# A minibinder against pyridoxamine 5'-phosphate oxidase

An arginine in a surface loop marks this site on pyridoxamine 5'-phosphate oxidase from Actinomycetes, offering a positive charge beside a patch of aromatic and aliphatic side chains. The starting design is a 64-residue minibinder. All the structures described here are computer models, and every outcome is a prediction drawn from them, not a measurement.

Target sequence: MTVALPDVARKLIDNPTYAVLTTINEDGSPQSTVIWVKRDGDDVLFSTTRGRVKTRNMEREPRVSICGYDPAQPYSYFTVQGTVALSDDPDDLISELSFKYANEPWTADAPGTVRVVCRLTPTHVITR

Starting design: GFDFGYDFDFDNPDDRELFRYLAENEPDVAQQLLIVLLTSGKLSRRQIREMMKIAAETGDFDLF

Here is the predicted structure of the unmutated complex.
């Protein structure tokens, strides 16, 4: 069952809050990496590339968790659990995120990089 | 908060070389350090760019 994002989570995600994505490896162990996020309604969007461990993990096991907090108010945080769907990236999401977090376009991808949009549909949300 | 023995300063070339050494030789440690530094809010935008440049040069990090 999908759920709406509470106002605290909406505010944190709408700000340039660094988030940690946890995906599940083939052996069931967790893998955690830092991501940039934005909101689309109640969904959370982030970017990845084809071939990464986290991308292969999400292709196999779409249940993921993201969490983040406001470092200026460290008890203000969110954890969003849900399922991720991967899709093509016609709008260059990574540059949109780069402007949000760093105020510049993203230029770091090697030639031949294939960007993918990750759409997390929340099923459980914890905030403070 | 996490406290890594001493504060990393990516304006200091010795700290940049230490991070590079960790990224090349102890990638699990470097990954945890990257998570802590990025989520801490303590690095300037310039320092984040320097850290990310080193991480990209090692080839072992899934950067954004």
């Amino acid at each position: 069952m999908t759920v709406a994002l509470p106002d605290v989570a909406r505010k944190l995600i709408d700000n340039p809050t660094y988030a940690v994505l946890t995906t599940i490896n083939e052996d069931g162990s967790p893998q955690s990496t830092v991501i940039w996020v934005k909101r689309d309604g109640d969904d959370v969007l982030f970017s990845t590339t084809r071939g990464r461990v986290k991308t292969r993990n999400m292709e196999r096991e779409p249940r993921v968790s993201i969490c983040g907090y406001d470092p200026a108010q460290p008890y203000s945080y969110f954890t969003v659990q849900g399922t991720v769907a991967l899709s093509d990236d016609p709008d260059d999401l990574i540059s949109e995120l780069s402007f949000k977090y760093a105020n510049e376009p993203w230029t770091a991808d090697a030639p031949g990089t294939v960007r993918v949009v990750c759409r997390l549909t929340p099923t459980h949300v914890i905030t403070r | 908060g996490f406290d890594f023995g001493y504060d990393f300063d990516f304006d200091n070339p010795d700290d940049r070389e230490l991070f590079r050494y960790l990224a090349e030789n102890e990638p699990d440690v470097a990954q945890q350090l990257l998570i802590v530094l990025l989520t801490s809010g303590k690095l300037s935008r310039r320092q984040i760019r320097e850290m990310m440049k080193i991480a990209a040069e090692t080839g072992d990090f899934d950067l954004f």

The binder's second helix lies against the target's strand residues S32 and V34, while its third reaches the target's A102 and E104. Its C-terminal tail meets the arginine, R52. Edits always refer to binder residues, and each variant is made from the best design so far.

## The second helix

The first edit, L38→V, shortens a leucine that rests against the target's Y18 and V34. The variant scores below the starting design and has no reliable modelled pose. Valine is still hydrophobic, but may lack the reach to cover both partners.

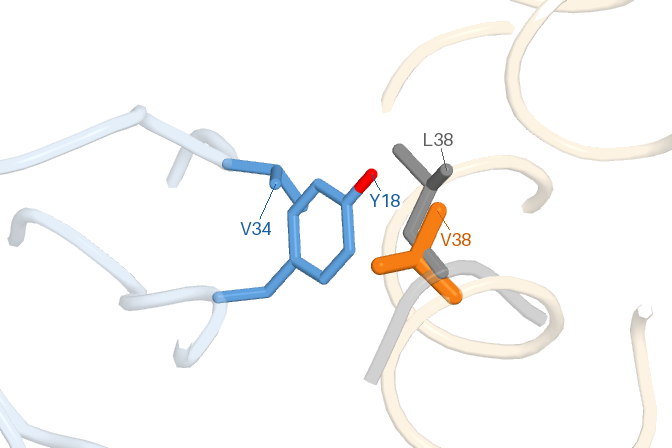
L38→V beside the target's Y18 and V34, with the old side chain gray, the new one orange and target residues blue. Dashes in these pictures mark polar contacts in a single prediction; the text counts only contacts that most of the models share.

L38→M offers the same two target residues a longer, unbranched side chain. This scores far below the start, and its placement is uncertain. Hydrophobicity alone seems insufficient, and leucine's forked shape probably matters.

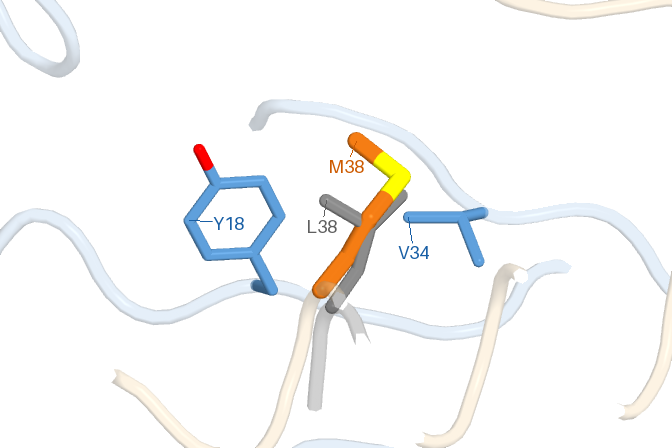
L38→M with the target's Y18 and V34.

S40→A removes the hydroxyl from a serine that only grazes the target's Y69 and P71. The result is about level with the start, and the edit is not kept. Alanine grazes the same pair, so the hydroxyl appears dispensable. Elsewhere, the binder's Q31 and M52 gain contacts with the target's T33 and W106 respectively, without evident benefit.

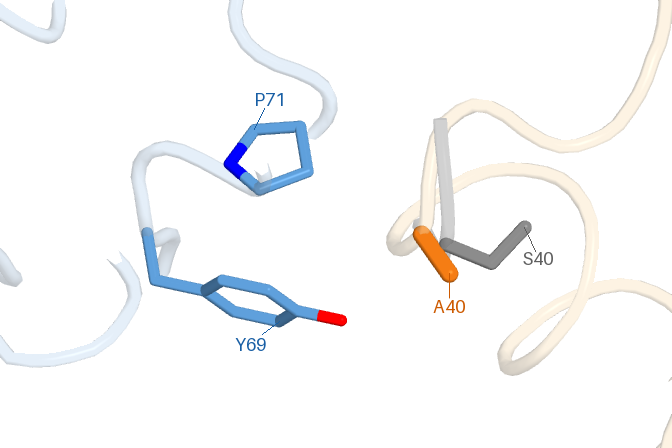
S40→A near the target's Y69 and P71.

## The tail and the flanking helices

R45→L/L63→A changes a third-helix arginine that touches the target's A102 and hydrogen-bonds to its backbone, along with a tail leucine whose backbone bonds to the target's R52. The pair scores below the start, with no dependable pose. Leucine cannot make arginine's side-chain hydrogen bond, and alanine offers the tail less bulk, but either edit could be responsible.

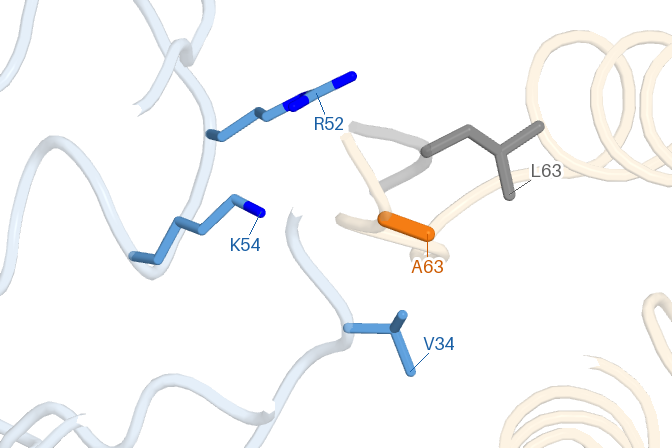
L63→A with the target's V34, R52 and K54.

L38→P puts proline where leucine meets the target's Y18 and V34. It falls far below the start and cannot be placed with confidence. Proline lacks both leucine's reach and a backbone amide hydrogen, so it may distort the helix as well as weaken the packing.

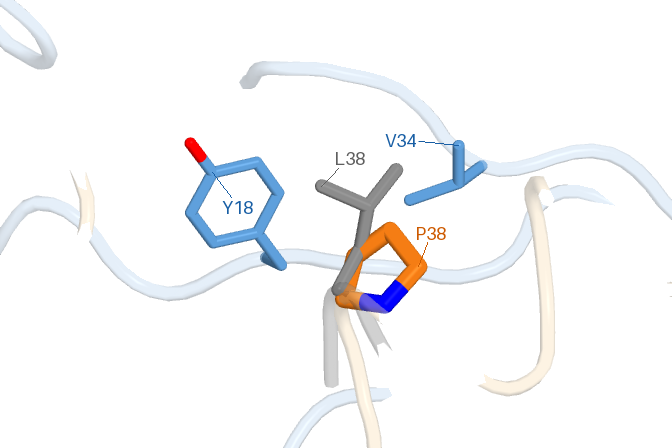
L38→P with the target's Y18 and V34.

F64→V replaces the terminal phenylalanine, which nestles among the target's Y18, V34, I35, W36 and W106 while its backbone hydrogen-bonds to R52 and R115. The variant scores far below the start. No trustworthy pose emerges, plausibly because valine leaves much of this pocket empty and no longer holds the backbone near the arginines.

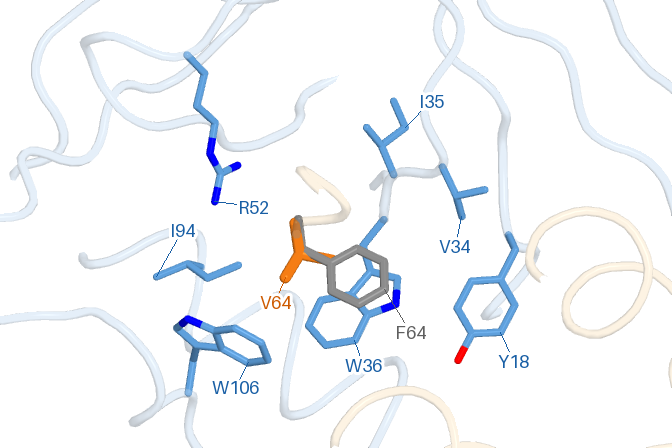
F64→V among the target's Y18, V34, I35, W36, R52, I94 and W106.

R45→S trims the arginine that bonds to the target's A102. It scores much the same as the start and is set aside. Serine makes no lasting target contact, and the binder's D62 loses its packing against the target's K54. The A102 bond thus seems to add little, which hints that the earlier double edit suffered from L63→A or from leucine specifically at position 45.

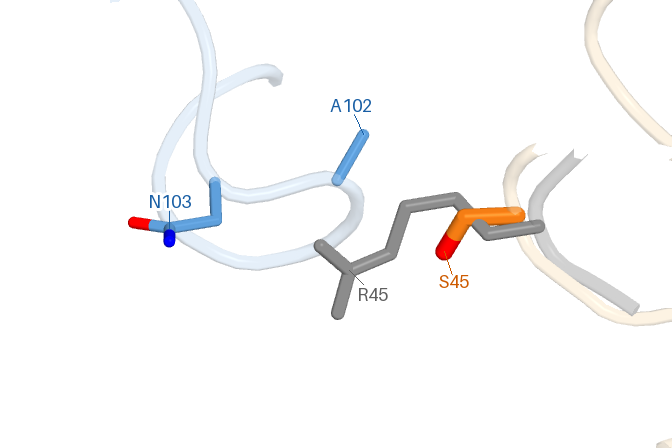
R45→S near the target's A102 and N103.

With L38→Y, an aromatic ring takes over the place against the target's Y18 and V34. The variant lands far below the start, without a credible pose. Although the neighborhood is rich in aromatics, tyrosine is probably too bulky for a space that suits leucine.

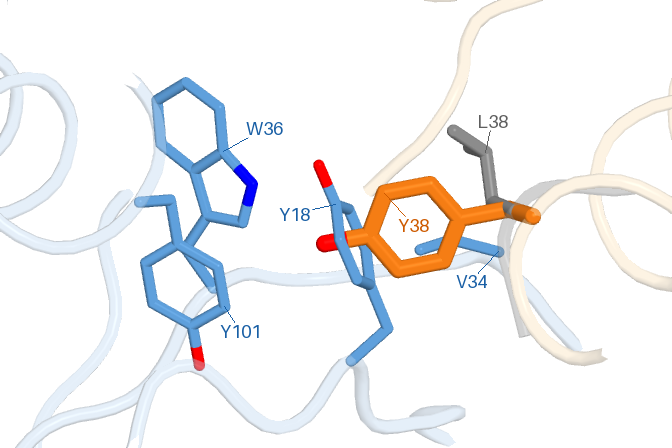
L38→Y laid onto the earlier design's pose, with the target's Y18, V34, W36 and Y101.

I35→T/L38→A alters neighboring turns of the second helix, where isoleucine touches the target's S32 and V34 and leucine touches Y18 and V34. Together the edits score far below the start, and the binding mode is unresolved. Both remove hydrophobic surface around the target's V34, a likely cause, though their shares cannot be separated.

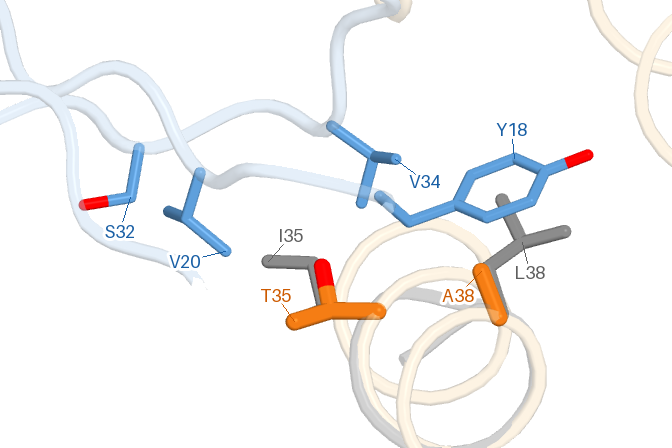
I35→T/L38→A with the target's Y18, V20, S32 and V34.

D62→Q/F64→V changes the aspartate that lies against the target's R52 and K54 and forms a salt bridge with R52, together with the pocket-filling phenylalanine. This too scores far below the start and yields no firm pose. Glutamine gives up the charge, but F64→V alone already causes a large drop, so the cost of that loss is unknown.

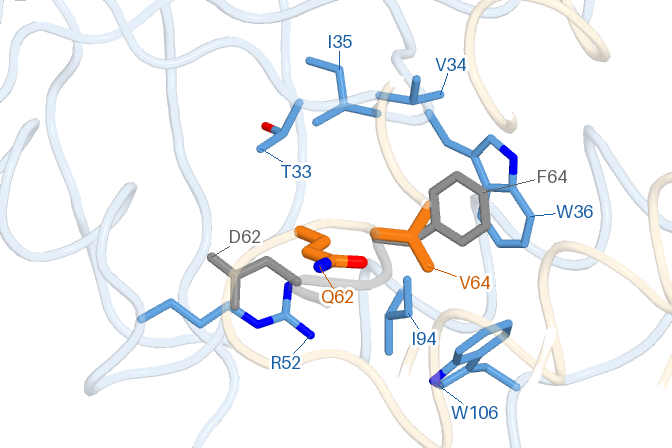
D62→Q/F64→V with the target's T33, V34, I35, W36, R52, I94 and W106.

I35→L/F64→L installs leucine both against the target's S32 and V34 and in the pocket lined by W36 and W106. The variant comes in far below the start, its position uncertain. One edit moves a branch point and the other removes a flat ring, so either could spoil the fit while preserving hydrophobicity.

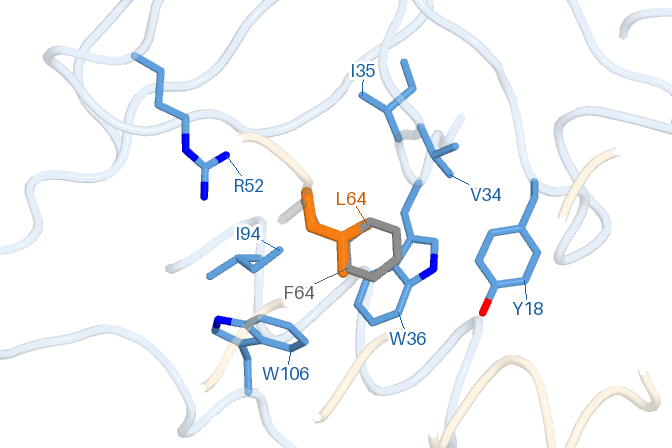
F64→L among the target's Y18, V34, I35, W36, R52, I94 and W106.

R49→A/L63→R edits a third-helix arginine that forms a salt bridge with the target's E104, and the leucine whose backbone bonds to the target's R52. It scores far below the start, and the model finds no convincing arrangement. Losing the bridge may matter, as may bringing a positive charge near the target's R52 and K54.

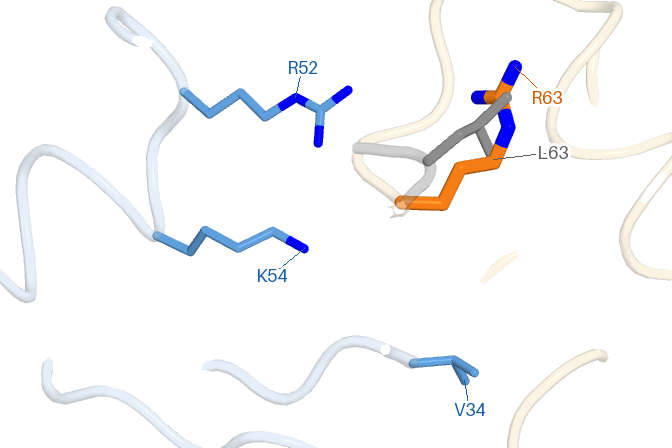
L63→R with the target's V34, R52 and K54.

R49→K/D62→S changes the binder's side of both salt bridges, to the target's E104 and R52. Far below the start is where it scores, again without a reliable pose. Lysine keeps its charge whereas serine has none, making D62→S the likelier culprit on chemical grounds, though neither edit is tested alone.

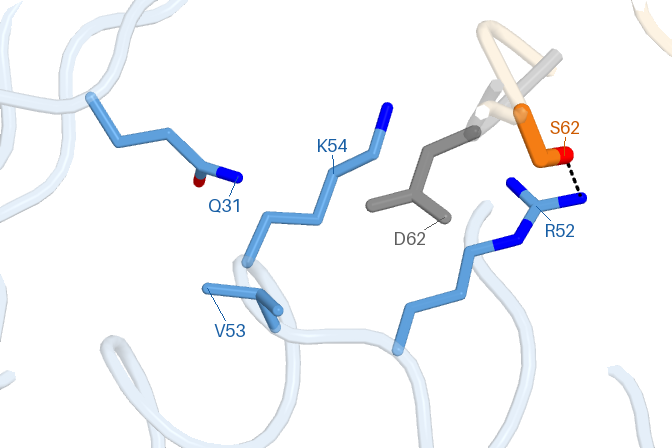
D62→S with the target's Q31, R52, V53 and K54.

I35→L now stands alone, swapping the isoleucine against the target's S32 and V34 for its isomer. It scores far below the start and has no dependable placement. Since size is unchanged, the strand probably favors branching close to the backbone. This edit could account for the drop with I35→L/F64→L, leaving the effect of leucine at position 64 open.

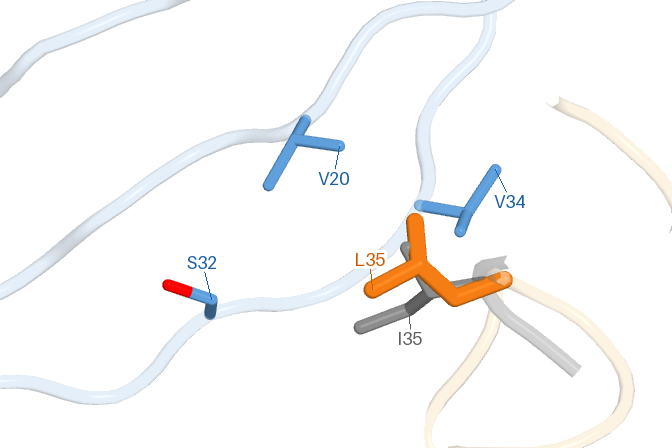
I35→L with the target's V20, S32 and V34.

## The third helix and the interface margins

M52→V shortens a third-helix methionine that has no persistent target contact. The variant scores above the start and becomes the best design so far. Valine sits against the target's W106. The binder's Q31 also gains contact with the target's T33 and a hydrogen bond to the backbone of V34, while the binder's I35 reaches the target's V20. A compact side chain may let the helices settle closer, since contact with W106 by methionine in the S40→A variant brought no gain.

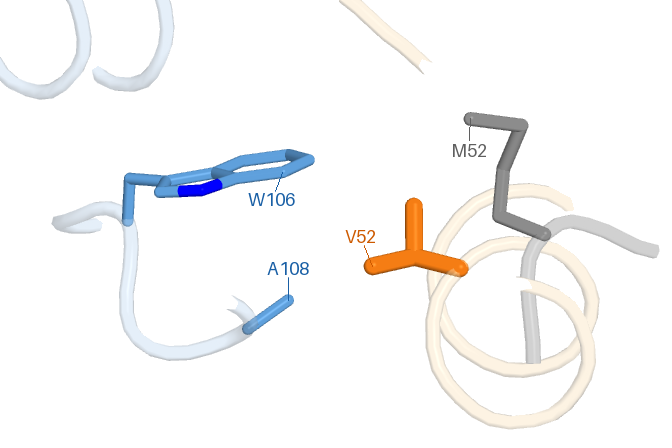
M52→V with the target's W106 and A108.

On this background, L38→V/R45→A shortens the leucine against the target's Y18 and V34 and an arginine that now only brushes A102. The pair scores far below the best design so far, with no secure pose. Earlier single edits point toward L38→V, though a contribution from R45→A cannot be excluded.

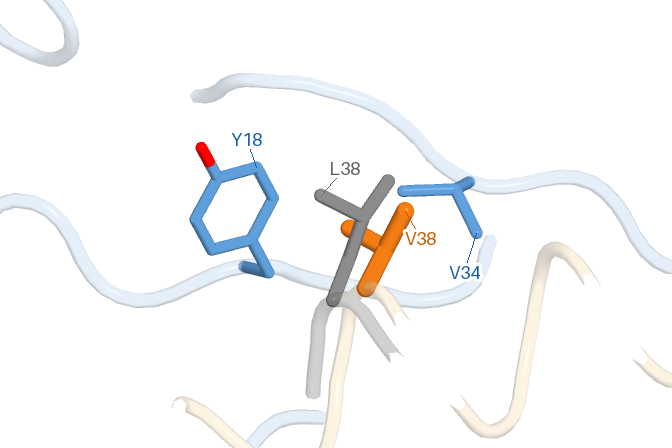
L38→V with the target's Y18 and V34.

D7→N/T58→A changes an aspartate in the N-terminal loop and a threonine in the third helix, neither in sustained contact with the target. The variant scores far above the best design so far, and both edits are carried forward. The new residues make no lasting target contact either, so contacts do not explain the gain. Removing a negative charge or improving helix propensity might help, but neither edit can be credited individually.

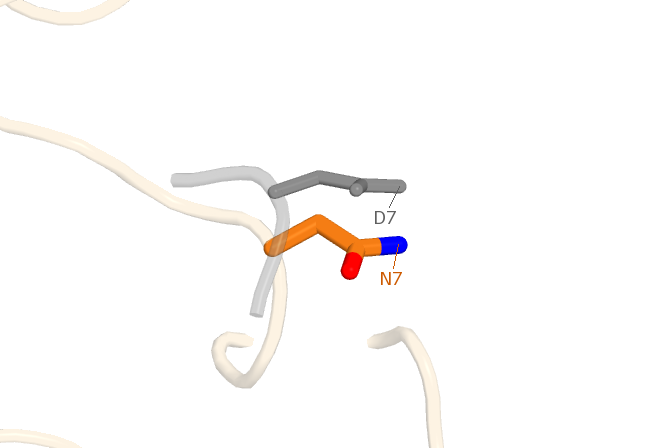
D7→N, with no target residue close enough to be drawn.

L38→E brings a carboxylate to the position that packs against the target's Y18 and V34. It scores far below the best design so far and cannot be reliably positioned. Burying a charge there is probably costly, and glutamate, like the other replacements, lacks leucine's shape.

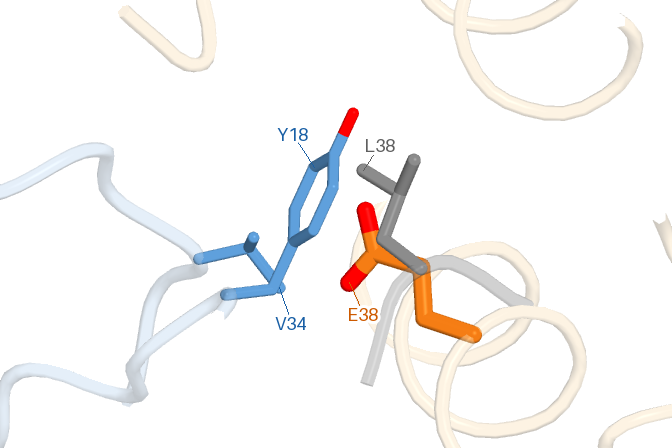
L38→E with the target's Y18 and V34.

## What the target favors

The best design overall carries D7→N/M52→V/T58→A. It scores far above the start, and its interface is predicted with confidence.

Final design: GFDFGYNFDFDNPDDRELFRYLAENEPDVAQQLLIVLLTSGKLSRRQIREMVKIAAEAGDFDLF

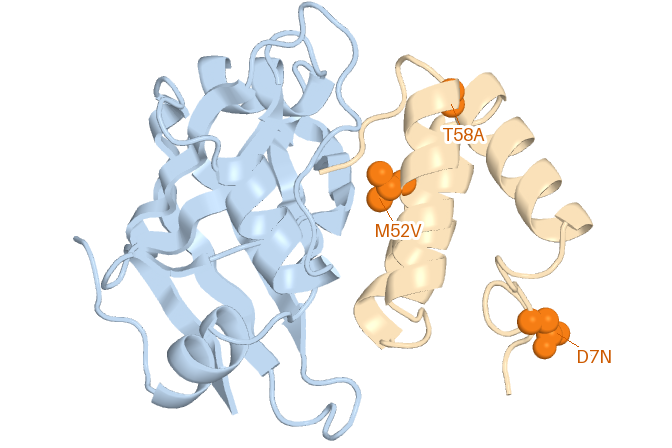
The whole final complex, with the target pale blue, the binder pale orange and side chains that differ from the start as orange spheres.

The predictions favor a closely fitted hydrophobic group around the target's V34: isoleucine at binder position 35, leucine at 38 and phenylalanine at 64, whose ring reaches the target's W36 and W106. Compact valine at binder position 52 is preferred to methionine beside W106. Asparagine at 7 and alanine at 58 are favored as a pair, for reasons the contacts leave open.

Polar contacts surround this core. In the final model, the binder's D62 forms salt bridges with the target's R52 and K54, and the tail backbone bonds to R52 and R115. The binder's Q31 and T39 hydrogen-bond to the target's V34 and Y69 respectively, and its R49 lies against E104. Keeping R49, an acid at 62 and leucine at 63 is prudent, although these were only edited in pairs. Positions 40 and 45 tolerate alanine and serine respectively.

The predictions argue against shrinking the ring at 64, shifting the branch at 35, or making position 38 shorter, longer, aromatic, charged or proline. At these core positions, shape appears to matter as much as hydrophobicity.